The target was Prp, a ribosomal processing cysteine protease from Thermoanaerobacteraceae. The site was a mostly helical surface, where small and nonpolar side chains lay among polar and charged ones.

Target sequence: MIEVKVWRNPQGDIYKFYVKGHAGYDEYGKDIVCAAVSAISQTAVLGIENIKGVKIRKEIEEGNLEVEVKEVLKEEDKIKLQAILETMVLGLKDVASGYSEYVKVEEV

The starting design was a 77-residue minibinder: SAKARRIRRNRLKQEGIDILYNKALSFKQRKENMPESKSPRDRGMKKAWIALAELVMRLARRGMERAQELIDAELAS

This is the structural model for those sequences.
Amino acid sequence: MIEVKVWRNPQGDIYKFYVKGHAGYDEYGKDIVCAAVSAISQTAVLGIENIKGVKIRKEIEEGNLEVEVKEVLKEEDKIKLQAILETMVLGLKDVASGYSEYVKVEEV
Amino acid sequence: SAKARRIRRNRLKQEGIDILYNKALSFKQRKENMPESKSPRDRGMKKAWIALAELVMRLARRGMERAQELIDAELAS
């Protein structure tokens, strides 16, 4: 099972998330659930890293991705950052809705 | 004004999501431009990664369209 956790501050802004585990839907190399989660989450990280004025802490290992927002310089940067993160969460929730035995998205 | 601030907020959302879209597009183009592998497994993986990049592009496009709908509604009011 892939476990996705998302942390929000009192304002509703996402400041941390992780993606951990393996779906176990199919064999390695055929697991479309793992591939979809990886494509959505890893591309979101690339987009975040392109925002000038946003600093993140990123840890990537096989089967584990953890990202924490450390610094956001401007309100404009925060808006762009949150739009990417919210799009990522919507995509991950969409995968989870179709494969609920294999992906779980939990908001903390 | 509150209306102007809402419009600007949605335009900034579009800018953020456009970054996501362009990263997926760049990744897709990089995979498409790689020399053809002799391995059938590698060729299959290439096609899968292109399809996944296209999935991210579709998610991003829908997000930008939603923001545009909100902008259009504000301008029409």

Every structure and binding outcome here was computed, not measured. Each mutant was made from the baseline, meaning the best design so far, and every mutation was in the binder.

## Trp49→Met

We begin in the binder's second helix, where Trp49 made no steady contact with the target. Predicted affinity following Trp49→Met turned out far lower, and the mutant could not be placed reliably. The contacts did not explain this loss.

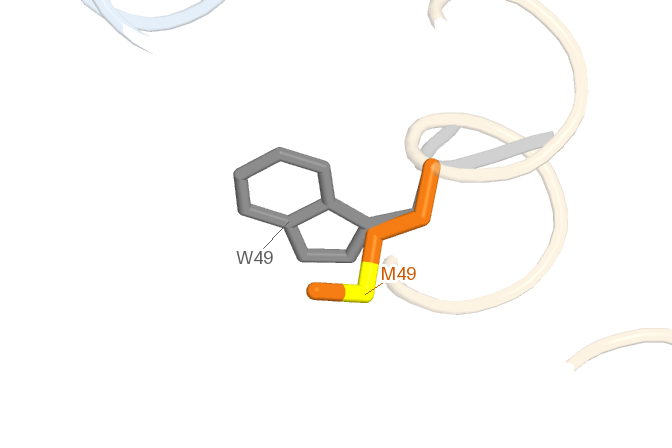
Trp49→Met is overlaid on the baseline pose, old side chain gray and new orange, with no target residue (blue in other close-ups) near enough to draw. The close-ups each come from a single predicted structure, whose polar contacts are dashed; the text goes by what most predictions agree on, which may be fewer bonds.

## Leu12→Ile/Ile17→Leu

Over in the first helix, Leu12 rested against target Glu76 and Ile79, and Ile17 against target Ala83. Introduced into the baseline, Leu12→Ile/Ile17→Leu produced a gain in predicted binding and was carried forward.

Both positions kept their partners, and Ile12 also reached target Lys80. Nearby, binder Arg8, Lys13 and Leu20 picked up target Glu76, Ile79 and Ile84, respectively. Leucine and isoleucine differ only in branching, so a better fit of shapes seemed likely, though neither mutation could take the credit alone.

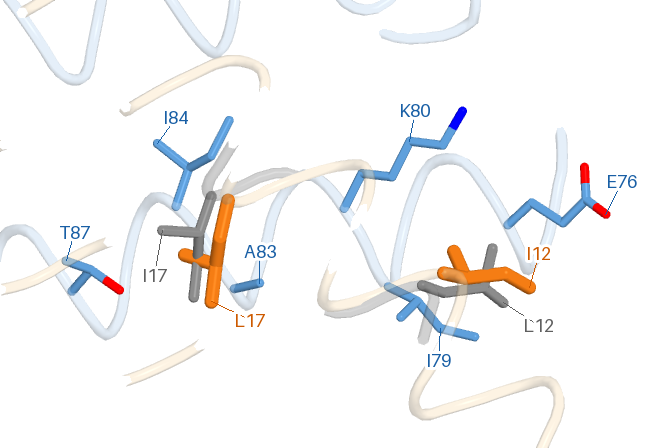
Leu12→Ile/Ile17→Leu is shown with target Glu76, Ile79, Lys80 and Ala83.

## Lys23→Ser/Met45→His

Lys23, in the first helix, lay against target Leu46 and Asn50, while Met45, in the second, met target Lys30. Lys23→Ser/Met45→His was predicted to leave complex formation about the same, so the baseline stayed.

Ser23 kept target Leu46 and formed hydrogen bonds to Asn50 and the Gly47 backbone, while binder His45 only grazed target Gly29. New hydrogen bonds must repay the cost of displacing water, and these may simply have broken even.

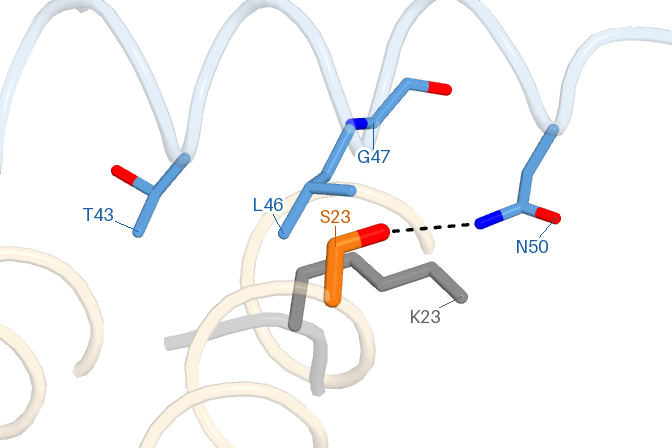
Lys23→Ser is shown with target Thr43, Leu46, Gly47 and Asn50.

## Leu17→Val

Back along the first helix, Leu17 sat on target Ala83. Computed affinity following Leu17→Val turned out far lower. Valine still touched Ala83, but among other shifts, binder Arg8 lost target Glu76 and binder Leu20 lost target Ile84. The shorter side chain may have changed how the helix settled.

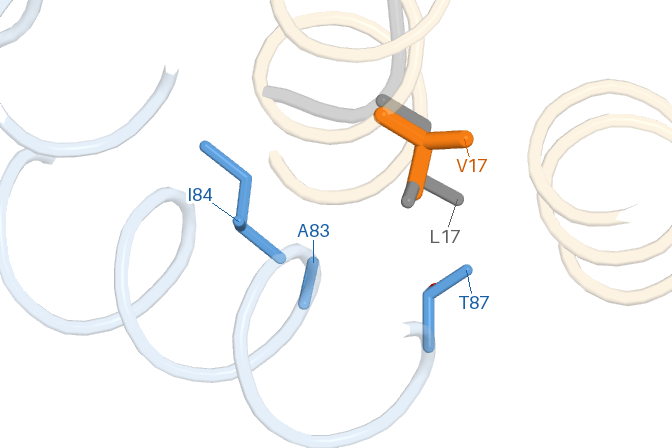
Leu17→Val appears beside target Ala83, Ile84 and Thr87.

## Leu20→Lys

One turn along, Leu20 nestled among target Thr43, Ile84 and Thr87. Placed in the baseline, Leu20→Lys produced a large loss in predicted binding. No dependable pose emerged, plausibly because a charge is costly to bury among the methyl groups of threonine and isoleucine.

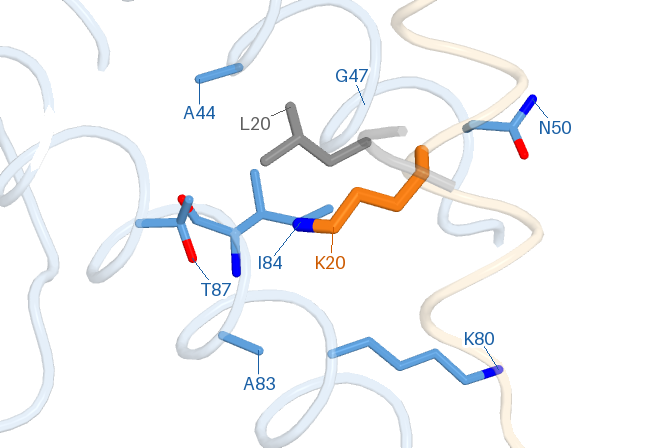
Leu20→Lys is overlaid on the baseline pose near target Ala44, Gly47, Ile84 and Thr87.

## Ala24→Glu

Another turn along, Ala24 only brushed target Thr43. Ala24→Glu was predicted to strongly disfavor complex formation, and the binder's position became uncertain. There was probably too little room for a long, charged side chain.

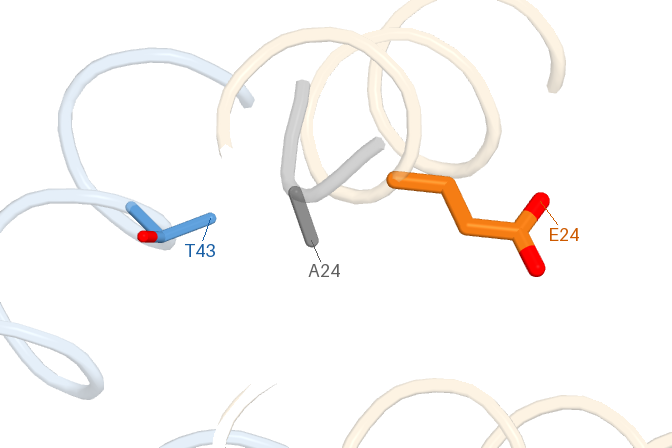
Ala24→Glu is overlaid on the baseline pose beside target Thr43.

## Ala24→Gly

What about going smaller? Ala24→Gly removed the methyl group that brushed target Thr43. Modelled affinity turned out far lower, again without a reliable pose. Glycine tends to loosen helices, so alanine may have offered both a compact fit and helical stability.

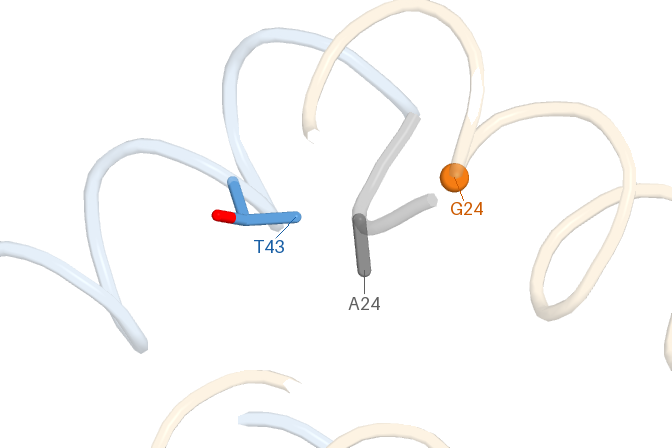
Ala24→Gly is laid onto the baseline pose next to target Thr43.

## Leu20→Glu

We return to Leu20 and its target partners Thr43, Ile84 and Thr87. In the baseline, Leu20→Glu produced a large loss in computed binding and left no trustworthy arrangement of the complex. Both signs of charge had now fared badly, suggesting that this spot needed a nonpolar occupant.

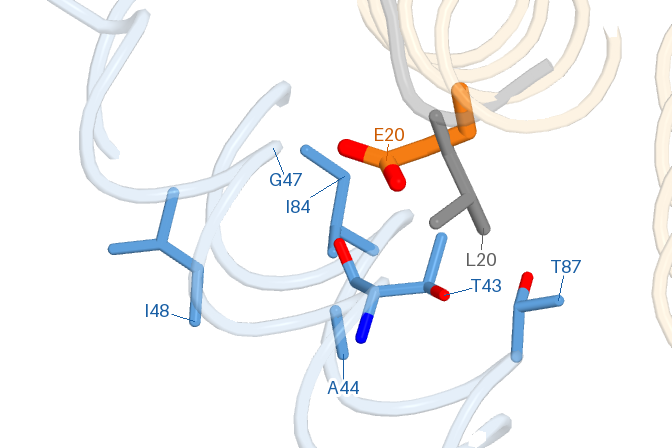
Leu20→Glu is overlaid on the baseline pose among target Thr43, Ala44, Ile84 and Thr87.

## Ile12→Val

Ile12, in the first helix, touched target Glu76, Ile79 and Lys80. Ile12→Val, a trim of one carbon, was predicted to strongly disfavor complex formation. The mutant's contacts could not be read with confidence. Glutamate and lysine have greasy stems beneath their charges, and valine perhaps fell short of the patch they formed with Ile79.

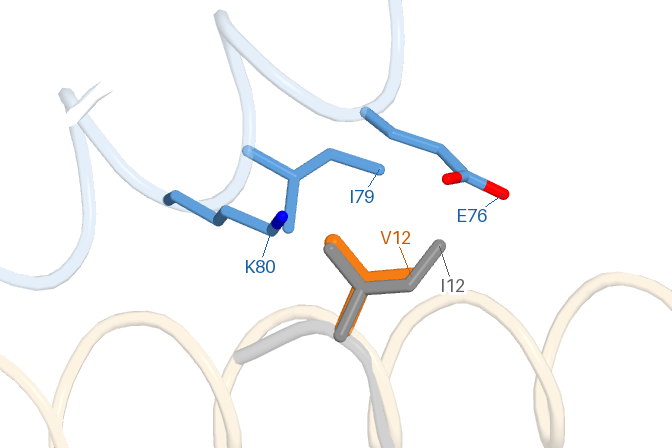
Ile12→Val is shown with target Glu76, Ile79 and Lys80.

## Gly16→Gln

Gly16, in the same helix, made only glancing contact with target Lys80 and Ile84. Predicted affinity following Gly16→Gln turned out far lower, with no settled pose. Glycine lets helices approach closely, and glutamine may have wedged them apart.

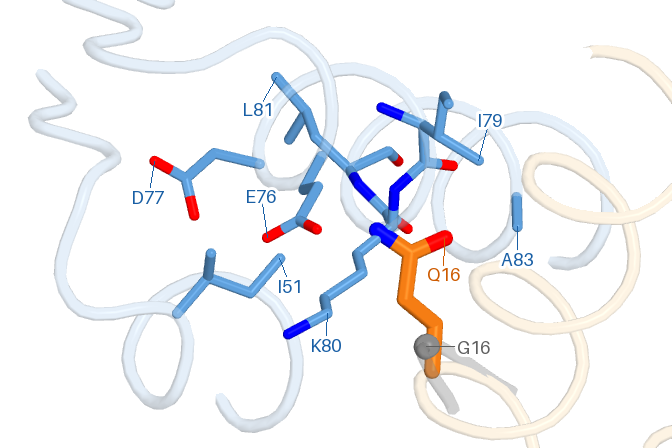
Gly16→Gln is overlaid on the baseline pose near target Ile79, Lys80, Leu81 and Ala83.

## Lys23→Ala

Lys23 still lay against target Leu46 and Asn50. Introduced into the baseline, Lys23→Ala produced a large gain in predicted binding, and this mutant became the new baseline.

Of those two partners, Ala23 kept only Leu46. But notice its neighbors: binder Ala24 and Phe27 now pressed on target Thr43, and binder Ile19 traded target Asn50 for Ile84. A small, nonpolar, helix-friendly residue probably seated the helix better. The serine mutant had gained the same Thr43 contacts without a net benefit, so those alone were not a full explanation.

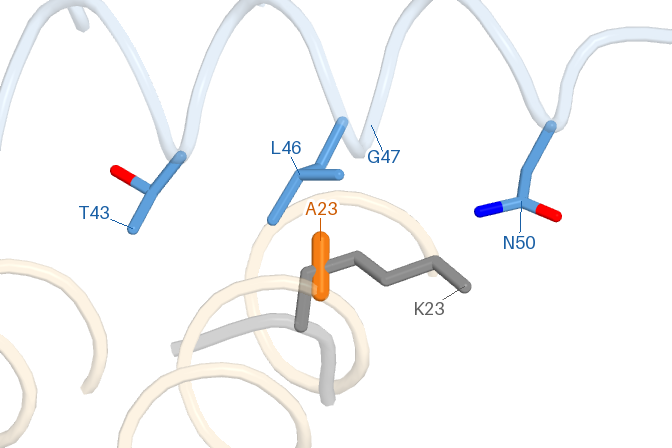
Lys23→Ala appears with target Thr43, Leu46, Gly47 and Asn50.

## Ala24→Ser/Arg30→Trp

Ala24 now rested on target Thr43, and Arg30, farther along the first helix, skimmed target Leu46. Ala24→Ser/Arg30→Trp was predicted to strongly disfavor complex formation, and no clear pose was found. That fitted the earlier sensitivity of position 24, although the bulky tryptophan could also have been responsible.

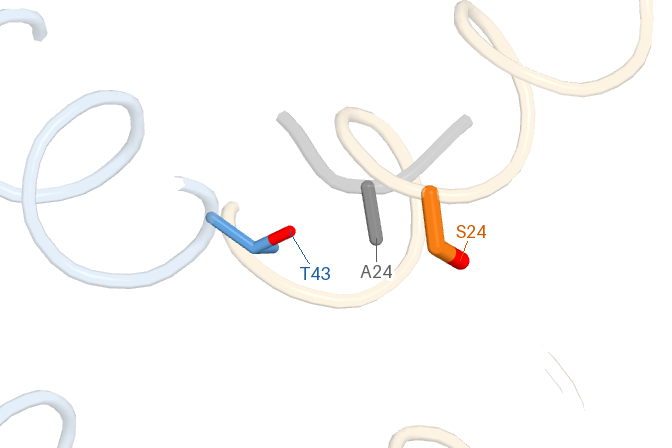
Ala24→Ser is shown beside target Thr43.

## Leu20→Ile

In this baseline, Leu20 contacted target Ile84 and Thr87. Computed affinity following Leu20→Ile turned out far lower. Isoleucine kept both partners and even added target Ala44, but binder Lys13, Ala24 and Leu52 lost their packing against target Ala83, Thr43 and Ala35, respectively. Being nonpolar was apparently not enough, and branching next to the backbone may have disturbed the surrounding fit.

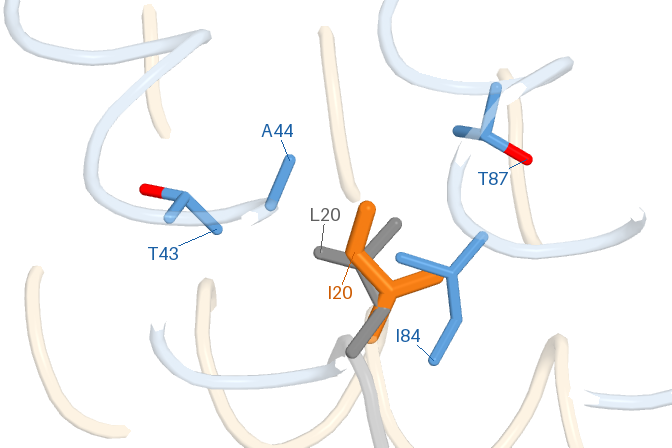
Leu20→Ile is shown among target Thr43, Ala44, Ile84 and Thr87.

## Ala23→Val/Trp49→Asp

Ala23 touched target Leu46, and Trp49 by now lay across target Ala35, Ser38 and Ala39. Added to the baseline, Ala23→Val/Trp49→Asp produced essentially no net change in predicted binding and was not kept.

Val23 held on to target Leu46, while Asp49 found no steady partner. Position 23 seemed to tolerate another small nonpolar residue, and the tryptophan's contacts seemed dispensable here, though opposing effects could have cancelled.

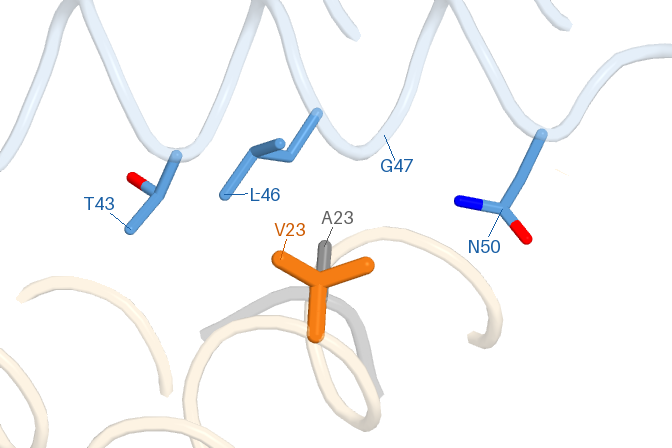
Ala23→Val is shown with target Thr43, Leu46, Gly47 and Asn50.

## Lys13→Thr/Phe27→Asn

In the first helix, Lys13 leaned on target Ala83, and Phe27 covered target Thr43 and Leu46. Lys13→Thr/Phe27→Asn was predicted to disfavor complex formation. Thr13 scarcely reached the target, and Asn27 made a hydrogen bond to target Thr43. That bond probably could not repay the lost packing, but the two mutations' effects could not be separated.

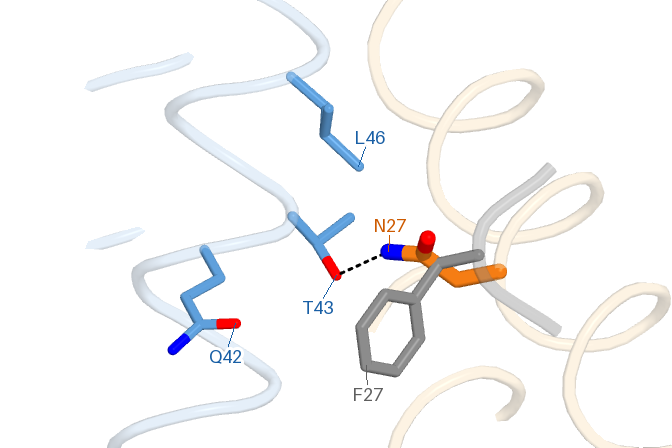
Phe27→Asn appears with target Gln42, Thr43 and Leu46.

## Lys13→Val/Leu20→Val

The next pair involved Lys13, on target Ala83, and Leu20, on target Ile84 and Thr87. Modelled affinity following Lys13→Val/Leu20→Val turned out far lower, with no reliable placement. Valine is shorter than either residue and less suited to helices. The result matched an apparent preference for leucine at position 20 without isolating it.

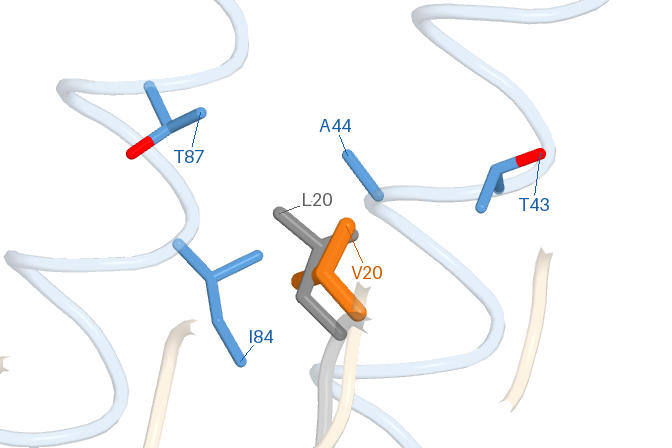
Leu20→Val is shown among target Thr43, Ala44, Ile84 and Thr87.

## Leu17→Val/Ala48→Ile

Leu17 sat on target Ala83, while Ala48, in the second helix, just grazed target Ile32. Introduced into the baseline, Leu17→Val/Ala48→Ile produced a large loss in predicted binding.

Both positions touched what they had before, yet binder Ala24 and Phe27 lost their hold on target Thr43. Valine at 17 had already been costly alone, making it the likelier cause.

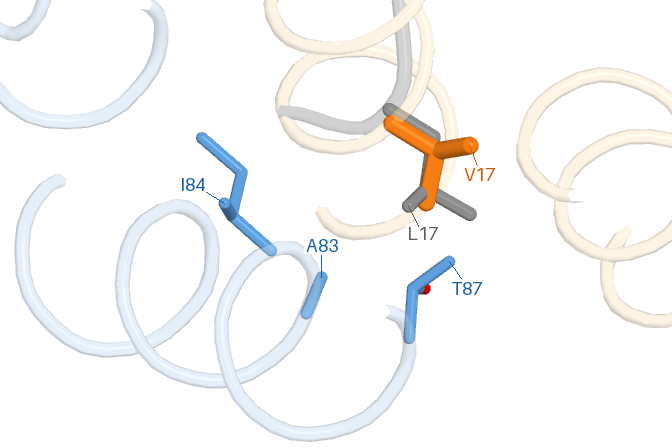
Leu17→Val is shown with target Ala83, Ile84 and Thr87.

## Gly16→Gln/Trp49→Met

Gly16 lightly touched target Lys80 and Ile84, and Trp49 covered target Ala35, Ser38 and Ala39. Gly16→Gln/Trp49→Met was predicted to strongly disfavor complex formation, leaving the pose unresolved. Each mutation had fared badly alone, and the improved baseline evidently could not absorb the pair.

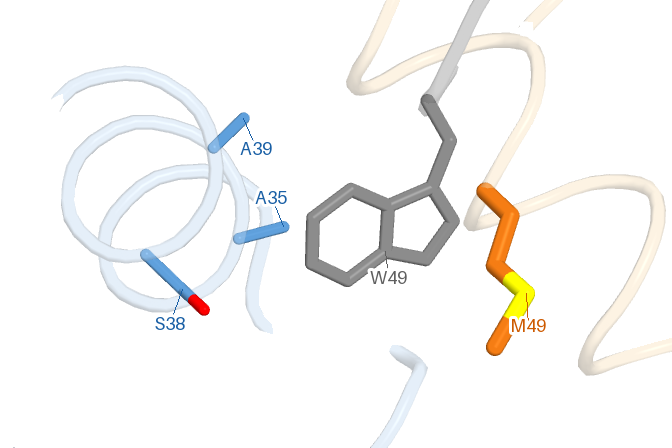
Trp49→Met appears beside target Ala35, Ser38 and Ala39.

## Leu52→Gly

Leu52, in the second helix, lay on target Ala35, Ala36 and Ala39. Predicted affinity following Leu52→Gly turned out higher, and the mutation was kept.

Gly52 itself only skimmed target Ala36, Ala39 and Ile40. However, binder Phe27 reached target Ala39, and binder Arg41 left target Lys30 to rest on Tyr25 and form a salt bridge with Asp31. Removing bulk opposite these alanines may have let the binder settle differently, outweighing glycine's usual cost in a helix.

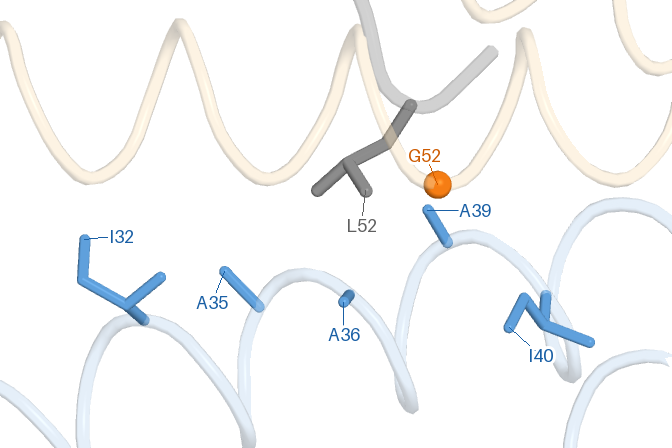
Leu52→Gly is shown with target Ile32, Ala35, Ala36, Ala39 and Ile40.

## What the predictions favored

The best design carried Leu12→Ile/Ile17→Leu/Lys23→Ala/Leu52→Gly and was predicted to bind far better than the start, with a confidently modelled interface.

Its sequence was: SAKARRIRRNRIKQEGLDILYNAALSFKQRKENMPESKSPRDRGMKKAWIAGAELVMRLARRGMERAQELIDAELAS

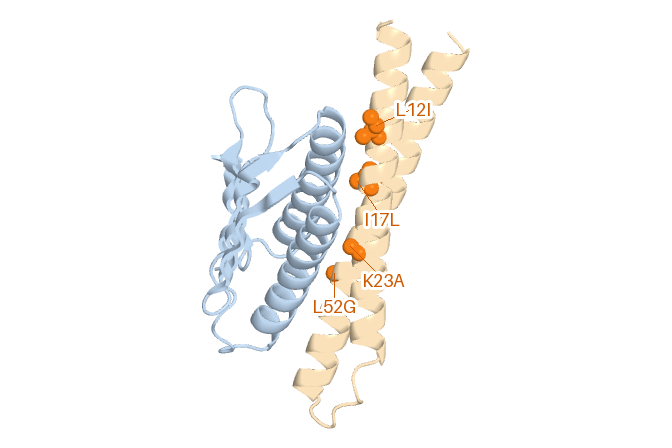
The whole final complex is shown with the target pale blue, the binder pale orange and the side chains that differ from the start as orange spheres.

So what did this target want? The predictions favored precisely shaped nonpolar side chains along the binder's first helix: Ile12 against target Glu76, Ile79 and Lys80, Leu17 on target Ala83, and Leu20 on target Ile84 and Thr87. Binder Phe27 added an aromatic ring over target Ala39, Gln42 and Thr43, though it was never changed alone. Around this core, binder Arg8, Arg9, Glu15 and Arg41 formed modelled salt bridges with target Glu76, Glu75, Lys80 and Asp31, respectively, whose contributions went untested.

The predictions also favored small residues at several binder positions facing the target's helices: glycine at 16 and 52, and alanine at 23 and 24. They disfavored charge or isoleucine at 20, valine at 12 or 17, glutamine at 16, glutamate or glycine at 24 and, for unclear reasons, methionine at 49. Overall, they rewarded a close nonpolar fit, with side chains long enough to fill the available space and small where the target seemed to leave little.